Q: What is the target?

A: It is profilin-4 isoform X2 from Batoidea, the rays and skates, or possibly one domain of that protein. The binder is a nanobody of 114 residues.

Q: The target sequence is: MCGNGKNKDKLKMGEYHDLLTQSLLATNHVQDCAIIQLKNLSVMTASIGFKLNTEEIRAFWNAFKQPDIIREYGLFFRNVNYICVRADKDSIYSKYNERGLIFVKTGMYIICATYTKGMYPSVCVEAVEKLGDYFKTKGK

The starting nanobody is: QVQLVESGGGLVQAEGSLRLSCLVSGDSFFVQFMGWYRQAPGKQREFVARILGNGNTKYADSVRGRFTISKDNSKKTLYLQMGSLQPEDTAVYYCRLYGSGDYWGQGTQVTVSS

The predicted pose of the binder on its target:
């Protein structure tokens, strides 16, 4: 009954990890990344060692609710204060020197990615936006 | 889940000093920044000072050089040291914590008499 519809309507966890790996990590311009499920603000999948806690995830969610705050103050994460490059309802790009922190929000997910020295920000941003567009075309 | 309690307001003579405190209570929170804002009678609430998670500070032009924002993570307390106070500094001062939520204190009155 209700449980069958939920299981059949969702990608399996392995499929989300494959999307993360193939779409983001395989570019070689994404340092760390995660797919966050909006319904319960939990991590669906993440690159190895990239462990987000609940409070960090809520802060990312708050950033999309109040992008004007992010445009003014930037975004603090893991001892780095990233300066906002762009913040709107669907995308937040931020950077500090050669490091970047990128978010794209869809109907069901937030995609989070970082880049660092030696990586091209434009490639990272494009990869994250393309994955976001993929989810949006699937109604996600 | 996070509560902010301000203290240290009161009546002070011009050129005097006050130290405001904001005690943060609650567990499991993430801080993007903390800050002080104030609202004088008949005016909109305005920015005073903020401190980012990495310790970087910023001040409104009207208070730069006279006020110092700081925090003590072990005491979960935000401070505003206010010096060279003038009657124009009279206002209700509010503590703010932004991060995993957006929290405000109830405010503490500062009155500077000439």
């Amino acid at each position: 009954m209700c449980g069958n519809g939920k299981n059949k309507d969702k990608l399996k966890m392995g499929e989300y990890h494959d999307l993360l790996t193939q779409s983001l990590l395989a570019t070689n311009h994404v340092q760390d990344c995660a797919i966050i499920q909006l319904k319960n603000l939990s991590v669906m999948t993440a690159s190895i060692g990239f462990k987000l806690n609940t409070e960090e995830i809520r802060a990312f969610w708050n950033a999309f609710k109040q992008p004007d705050i992010i445009r003014e103050y930037g975004l603090f994460f893991r001892n780095v204060n990233y300066i906002c490059v762009r913040a709107d309802k669907d995308s937040i790009y931020s950077k500090y020197n050669e490091r970047g922190l990128i978010f794209v929000k869809t109907g069901m997910y937030i995609i989070c990615a970082t880049y660092t020295k030696g990586m091209y920000p434009s490639v990272c941003v494009e990869a994250v936006e393309k994955l976001g567009d993929y989810f949006k075309t699937k109604g996600k | 889940q996070v509560q902010l309690v301000e203290s240290g307001g009161g009546l002070v003579q011009a050129e005097g000093s006050l130290r405001l405190s904001c005690l943060v209570s609650g567990d499991s929170f993430f801080v993007q920044f903390m800050g002080w804002y104030r609202q004088a009678p008949g005016k909109q609430r305005e920015f005073v000072a903020r401190i980012l998670g990495n310790g970087n500070t910023k001040y409104a032009d009207s208070v730069r050089g006279r006020f110092t924002i700081s925090k003590d993570n072990s005491k979960k307390t935000l401070y505003l040291q206010m010096g060279s106070l003038q009657p124009e500094d009279t206002a209700v001062y509010y503590c703010r914590l932004y991060g995993s939520g957006d929290y405000w204190g109830q405010g503490t009155q500062v009155t500077v008499s000439s």

Where do they meet?

A: Numbering runs sequentially along each chain, with no antibody scheme. The target's site includes E55, E56, R58, A59, N62, A63, I69, E72 and Y73 in helices, L75, F76 and N81 in strands, and Q66 and G74 in loops.

In the binder's CDR1, F30 lies against target E55, E56, A59 and F76, Q32 hydrogen-bonds to the F76 backbone, and F33 covers I69 and Y73. Binder Y37 and R50 also meet Y73, L52 and N54 touch N81, and CDR3 residues 98 to 100 hydrogen-bond with N62.

Q: How is each mutant judged?

A: Structures and outcomes are computed, with each effect called from a structure prediction model's interface score and nothing measured in a lab. Every mutant is built on the incumbent, the best design so far, and compared with it.

Q: What does S28G+Y98L do to the binder?

A: Predicted affinity decreases, and the starting design stays. Binder S28 only grazes target E55, whereas Y98 rests on I69 and hydrogen-bonds to the N62 backbone. Leucine lacks both ring and hydroxyl, and glycine may loosen CDR1. The mutant has no reliable placement, and either substitution could be responsible.

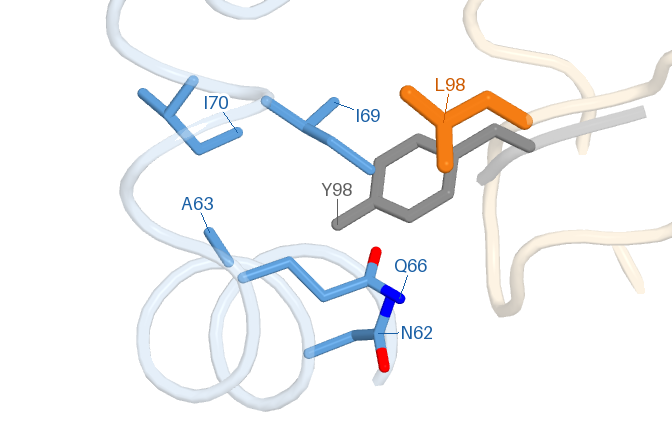
Y98L near target N62, Q66 and I69, with the old side chain in gray, the new one in orange and target residues in blue. In every panel, a dashed line is a polar contact in that particular model; only those that persist from model to model count as bonds in the text.

Q: What about G53Y+Y98F+D102N?

A: It is far inferior by the score. Binder G53 in CDR2 is only just in reach of target F76, and tyrosine adds considerable bulk there. Y98 loses its hydroxyl, and D102, near target Q66, loses its charge. Crowding is plausible, but with three substitutions and no dependable pose, the cause stays open.

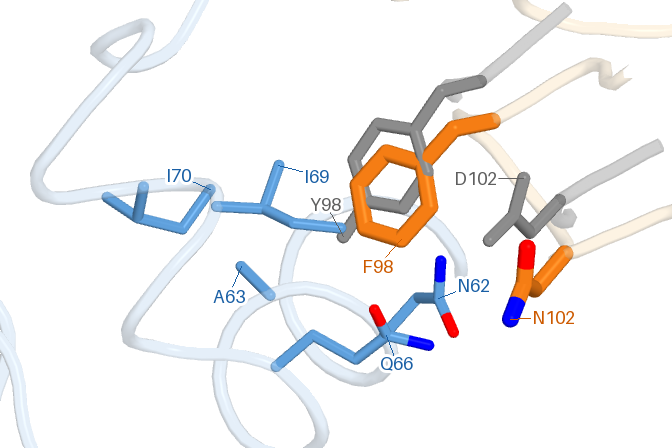
Y98F and D102N, shown with target N62, Q66 and I69.

Q: And G53A+N54D?

A: Predicted affinity increases, making this the incumbent. Binder A53 now sits against target F76, and position 54 shifts its contact from N81 to F76, while binder Q32 loses contact with L75. A methyl group may fill a small gap beside the aromatic ring, though the credit belongs to the pair.

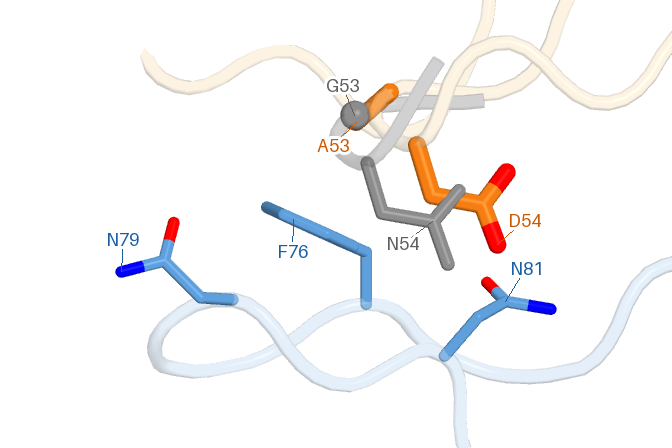
G53A and N54D beside target F76, N79 and N81.

Q: What happens with Y98F alone?

A: This mutant is superior by the score and is carried forward. The hydroxyl's bond to the target N62 backbone goes, but the ring now contacts N62, Q66 and I69. Binder R96 and D102 gain hydrogen bonds to Q66, and the backbone of G101 replaces that of S100 in bonding to N62. Removing the hydroxyl seems to let CDR3 settle differently. It also suggests that the earlier triple mutant suffers from its other substitutions.

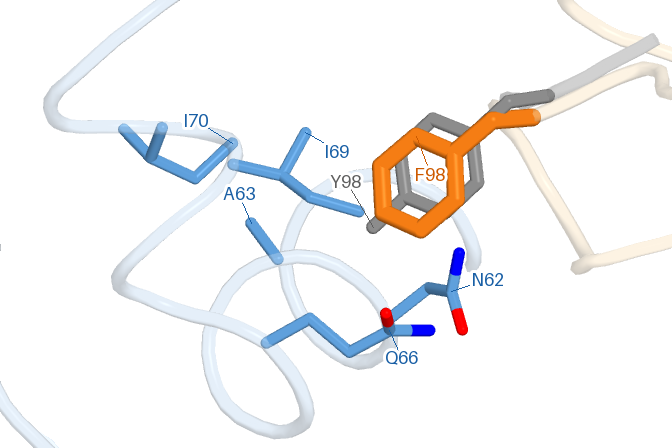
Y98F among target N62, A63, Q66, I69 and I70.

Q: How does A53M+R96Y+S100Y fare?

A: Predicted affinity decreases sharply, and no trustworthy complex emerges. In the incumbent, binder A53 touches target F76, R96 hydrogen-bonds to Q66, and S100 hydrogen-bonds to E55. The bulky replacements could crowd the interface or disrupt those bonds, but their effects cannot be separated.

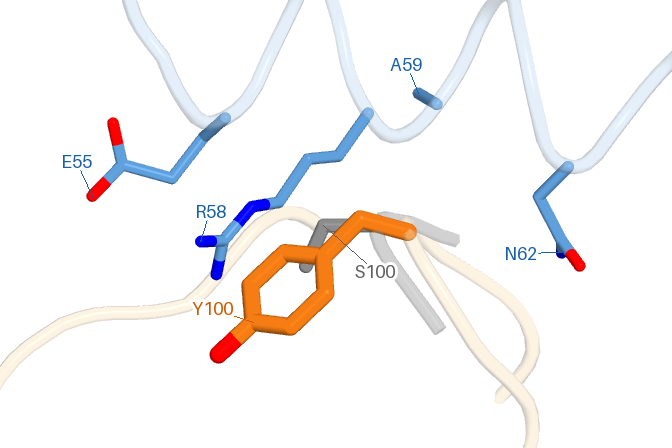
S100Y with target E55, R58, A59 and N62.

Q: What does L52I do?

A: By the score it is far inferior. Binder L52 leans on target Y73, whereas isoleucine only brushes Y73 and N81. The backbone bond to target N62 also moves from binder G101 back to S100. The two isomers are equally hydrophobic, so shape probably matters: isoleucine branches closer to the backbone and may not fit the ring as leucine does.

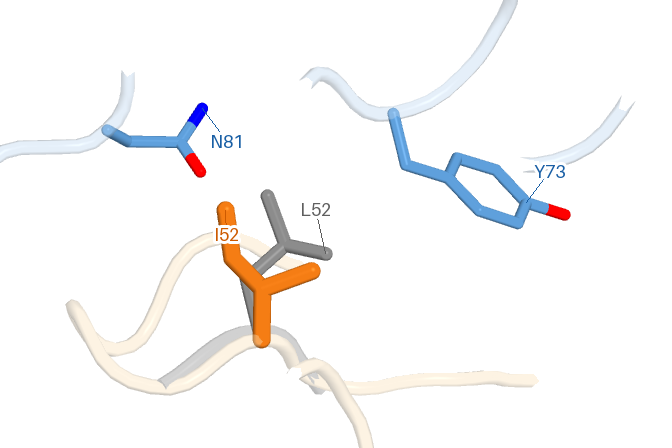
L52I next to target Y73 and N81.

Q: And S28I, in CDR1?

A: Predicted affinity decreases. Serine's faint contact with target E55 disappears, and isoleucine finds no lasting partner. Binder F29 moves against E55, while G101 loses its backbone bond to N62. A hydrophobic side chain may be a poor fit for this edge of the site, though the contacts give no firm explanation.

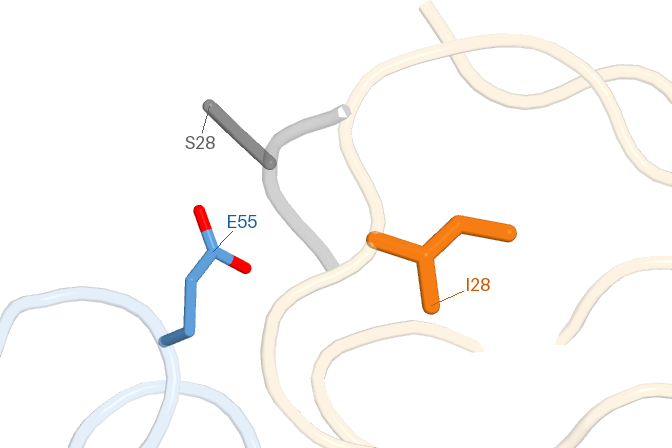
S28I and target E55.

Q: What about G99T?

A: The mutant is far inferior by the score and cannot be placed with confidence. Binder G99 hydrogen-bonds to target N62 through its backbone. Glycine allows conformations that branched threonine resists, so the substitution may distort the CDR3 turn that presents this bond.

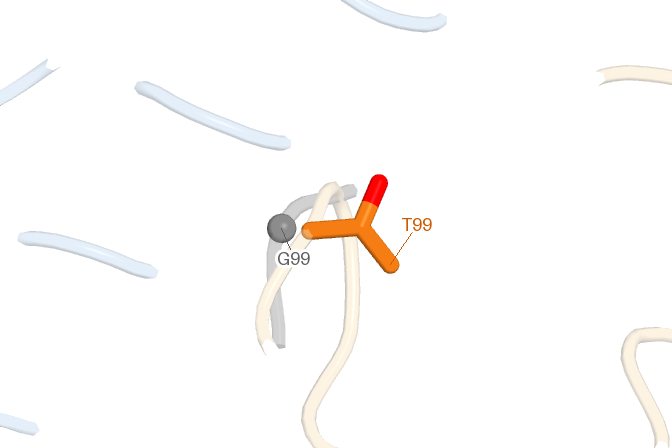
G99T, with no target residue close enough to be drawn.

Q: What comes of F29V?

A: Predicted affinity increases, and V29 joins the incumbent. Both phenylalanine and valine at this CDR1 position merely skim target E55, so the contacts do not explain the gain.

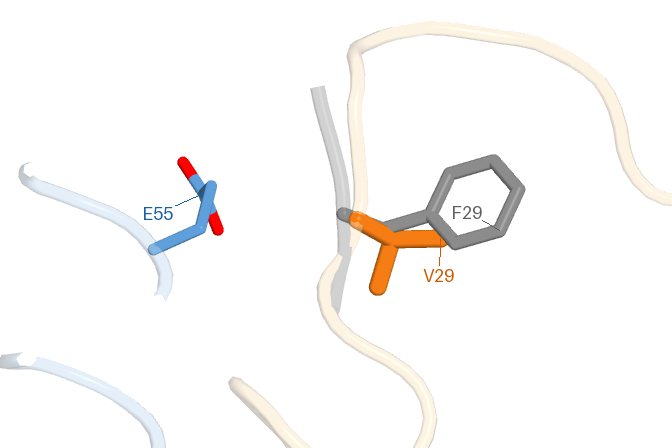
F29V near target E55.

Q: How does Q32W+F98I compare?

A: It is far inferior by the score. Binder Q32 contacts target L75 and F76 and hydrogen-bonds to the F76 backbone. Tryptophan touches I70 and F76 but loses that bond. Binder I98 keeps only I69 of the three residues that phenylalanine covers, and the bonds from binder R96 to Q66 and G101 to N62 vanish. Both positions give up interactions, so either may contribute.

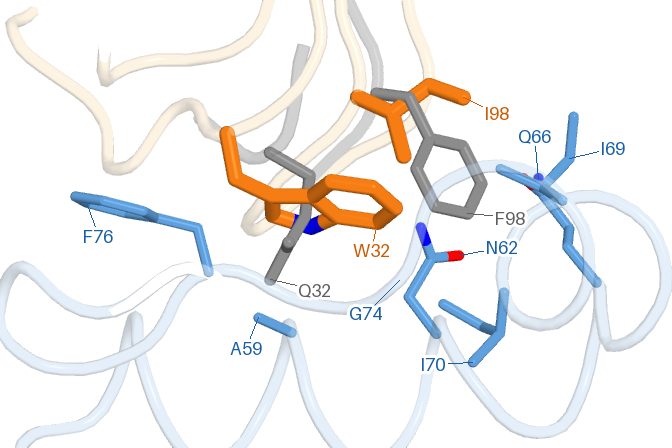
Q32W and F98I with target N62, Q66, I69, I70 and F76.

Q: And L52N+D102H?

A: Predicted affinity decreases greatly, with no credible binding pose. Asparagine puts a polar amide where binder L52 meets the target Y73 ring, and histidine replaces the carboxylate that hydrogen-bonds to Q66. Either could plausibly disturb the interface.

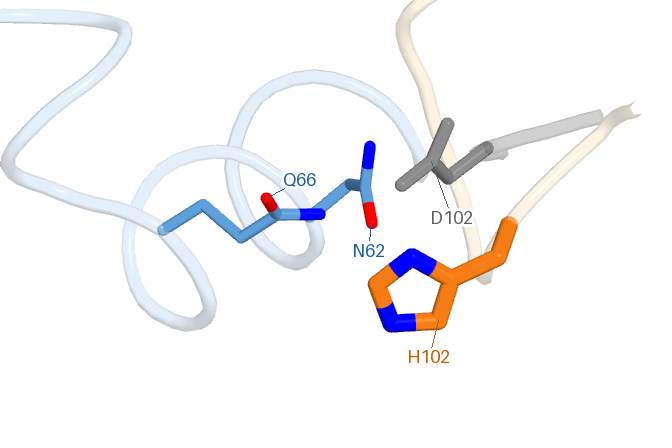
D102H laid onto the earlier design's pose, near target N62 and Q66.

Q: What does F30G do?

A: The score makes it inferior. Binder F30 spans target E55, E56, A59 and F76, while glycine retains only a trace of contact with E55. Binder S100 also stops nestling against E55. The ring likely serves to cover this patch between helix and strand, which glycine leaves bare.

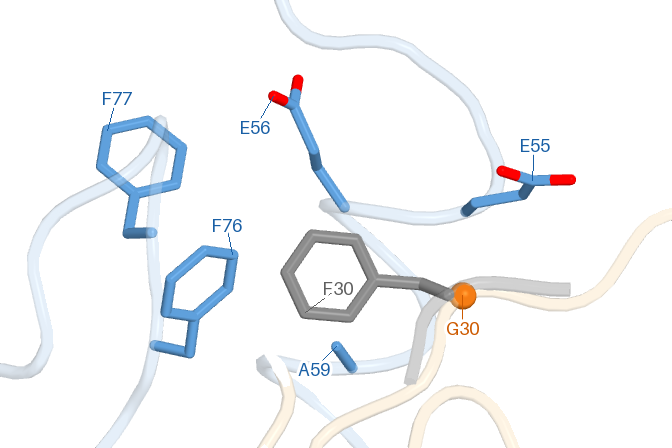
F30G beside target E55, E56, A59, F76 and F77.

Q: What about S28K+F33I+R50P?

A: It is superior by the score, and all three substitutions are carried forward. Binder I33 gives up target I69 but keeps Y73, and P50 also stays against Y73. Binder F47 and K58 now join them at that ring, suggesting that smaller side chains let it sit in a fuller pocket. Binder K28 still only grazes E55, although the F30 backbone gains a hydrogen bond to it. The gain comes despite losing the salt bridge from binder K58 to target E72 and the G101 bond to N62. No single substitution can be credited.

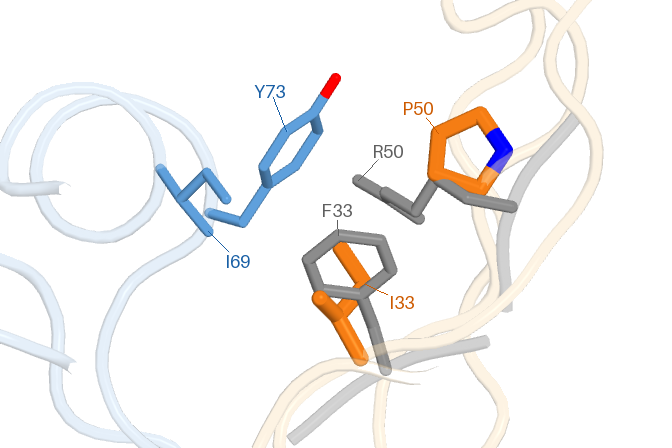
F33I and R50P with target I69 and Y73.

Q: How does L52V+K58E+D102R fare?

A: Predicted affinity decreases steeply, and the placement becomes uncertain. Valine shortens a binder contact with target Y73. K58E puts a negative charge near target E72, and D102R reverses the charge of a hydrogen-bond partner of Q66. Any of these might hurt.

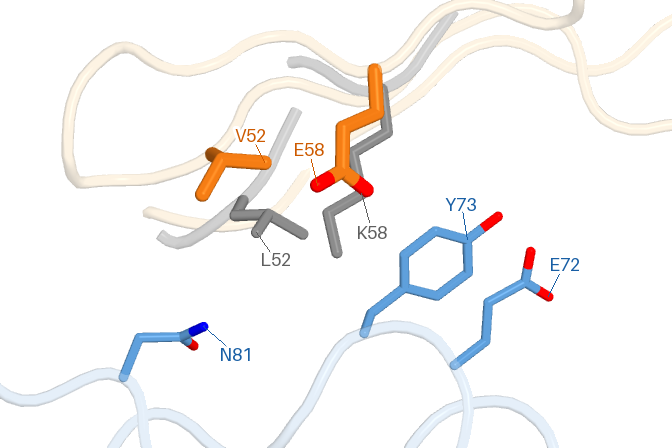
K58E and L52V laid onto the earlier design's pose, with target E72, Y73 and N81.

Q: And Y103Q?

A: This one is far inferior by the score, with no convincing pose. Binder Y103 has no persistent contact with the target, so contacts cannot account for the loss. Its ring may help support CDR3 from within the nanobody.

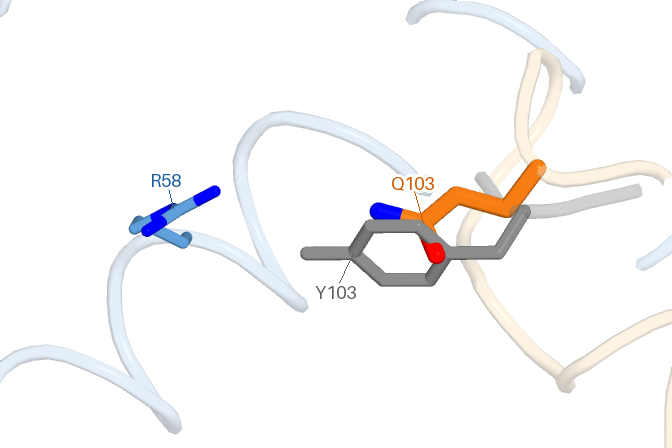
Y103Q laid onto the earlier design's pose, with target R58.

Q: What happens with L52V+A53K?

A: There is a large decrease in predicted affinity. Binder V52 still touches target Y73, K53 still touches F76, and the salt bridge from binder K58 to E72 returns, so the contacts alone do not explain it. Valine branches early, like isoleucine, and lysine is much longer than alanine, so a poorer fit at either position is possible.

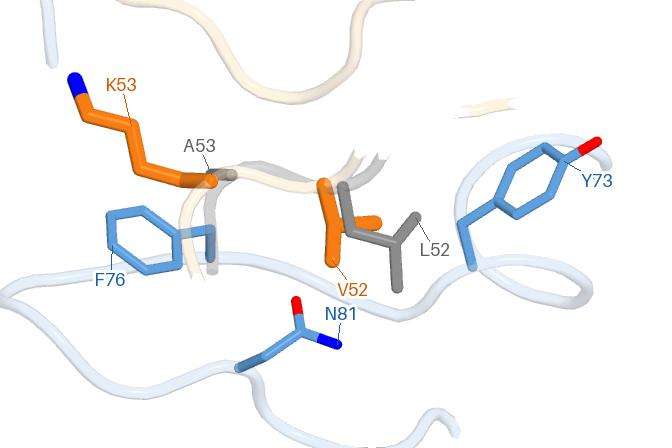
L52V and A53K beside target Y73, F76 and N81.

Q: What does K58R do?

A: Predicted affinity is essentially unchanged, and the incumbent keeps lysine. Both side chains lie against target Y73, and their shared length and positive charge probably make them interchangeable here.

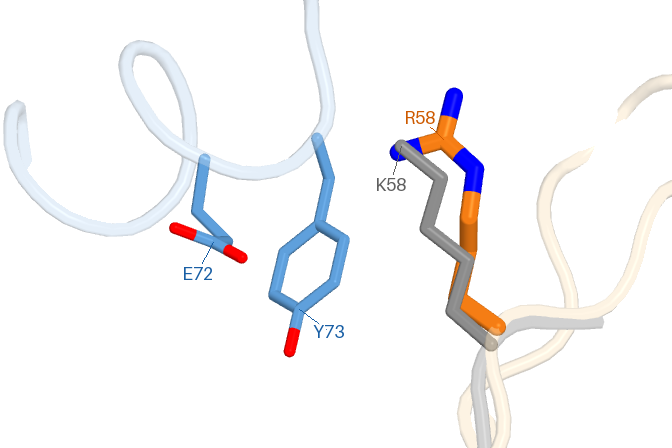
K58R with target E72 and Y73.

Q: Which design is best overall?

A: It carries S28K+F29V+F33I+R50P+G53A+N54D+Y98F. It is far superior to the start by the score, and its interface is predicted with confidence.

Its sequence is: QVQLVESGGGLVQAEGSLRLSCLVSGDKVFVQIMGWYRQAPGKQREFVAPILADGNTKYADSVRGRFTISKDNSKKTLYLQMGSLQPEDTAVYYCRLFGSGDYWGQGTQVTVSS

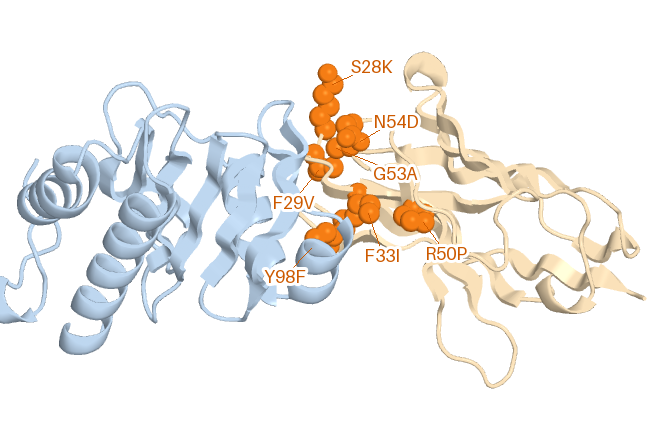
The final complex, with the target pale blue, the binder pale orange and side chains that differ from the start as orange spheres.

Q: What does this target want from a binder?

A: The predictions favor a largely hydrophobic pocket around target Y73, formed by binder I33, F47, P50, L52 and a long lysine or arginine at 58. Leucine at 52 does better than even its isomer. Near target F76, they favor an aromatic ring at binder 30, a small alanine at 53, and glutamine at 32 to hydrogen-bond with the G74 and F76 backbones.

In CDR3, they favor phenylalanine at 98 against target N62, Q66 and I69, glycine at 99 bonding to N62, serine at 100 bonding to E55 and N62, and R96 and D102 bonding to Q66. Away from the main contacts, valine at 29 and tyrosine at 103 are preferred.

They argue against replacing L52, G99 or Y103, removing the ring at 30, or putting isoleucine at 28. Bulk at 53, aliphatic residues at 98 and loss of the acid at 102 also look risky, though that evidence comes only from combined substitutions.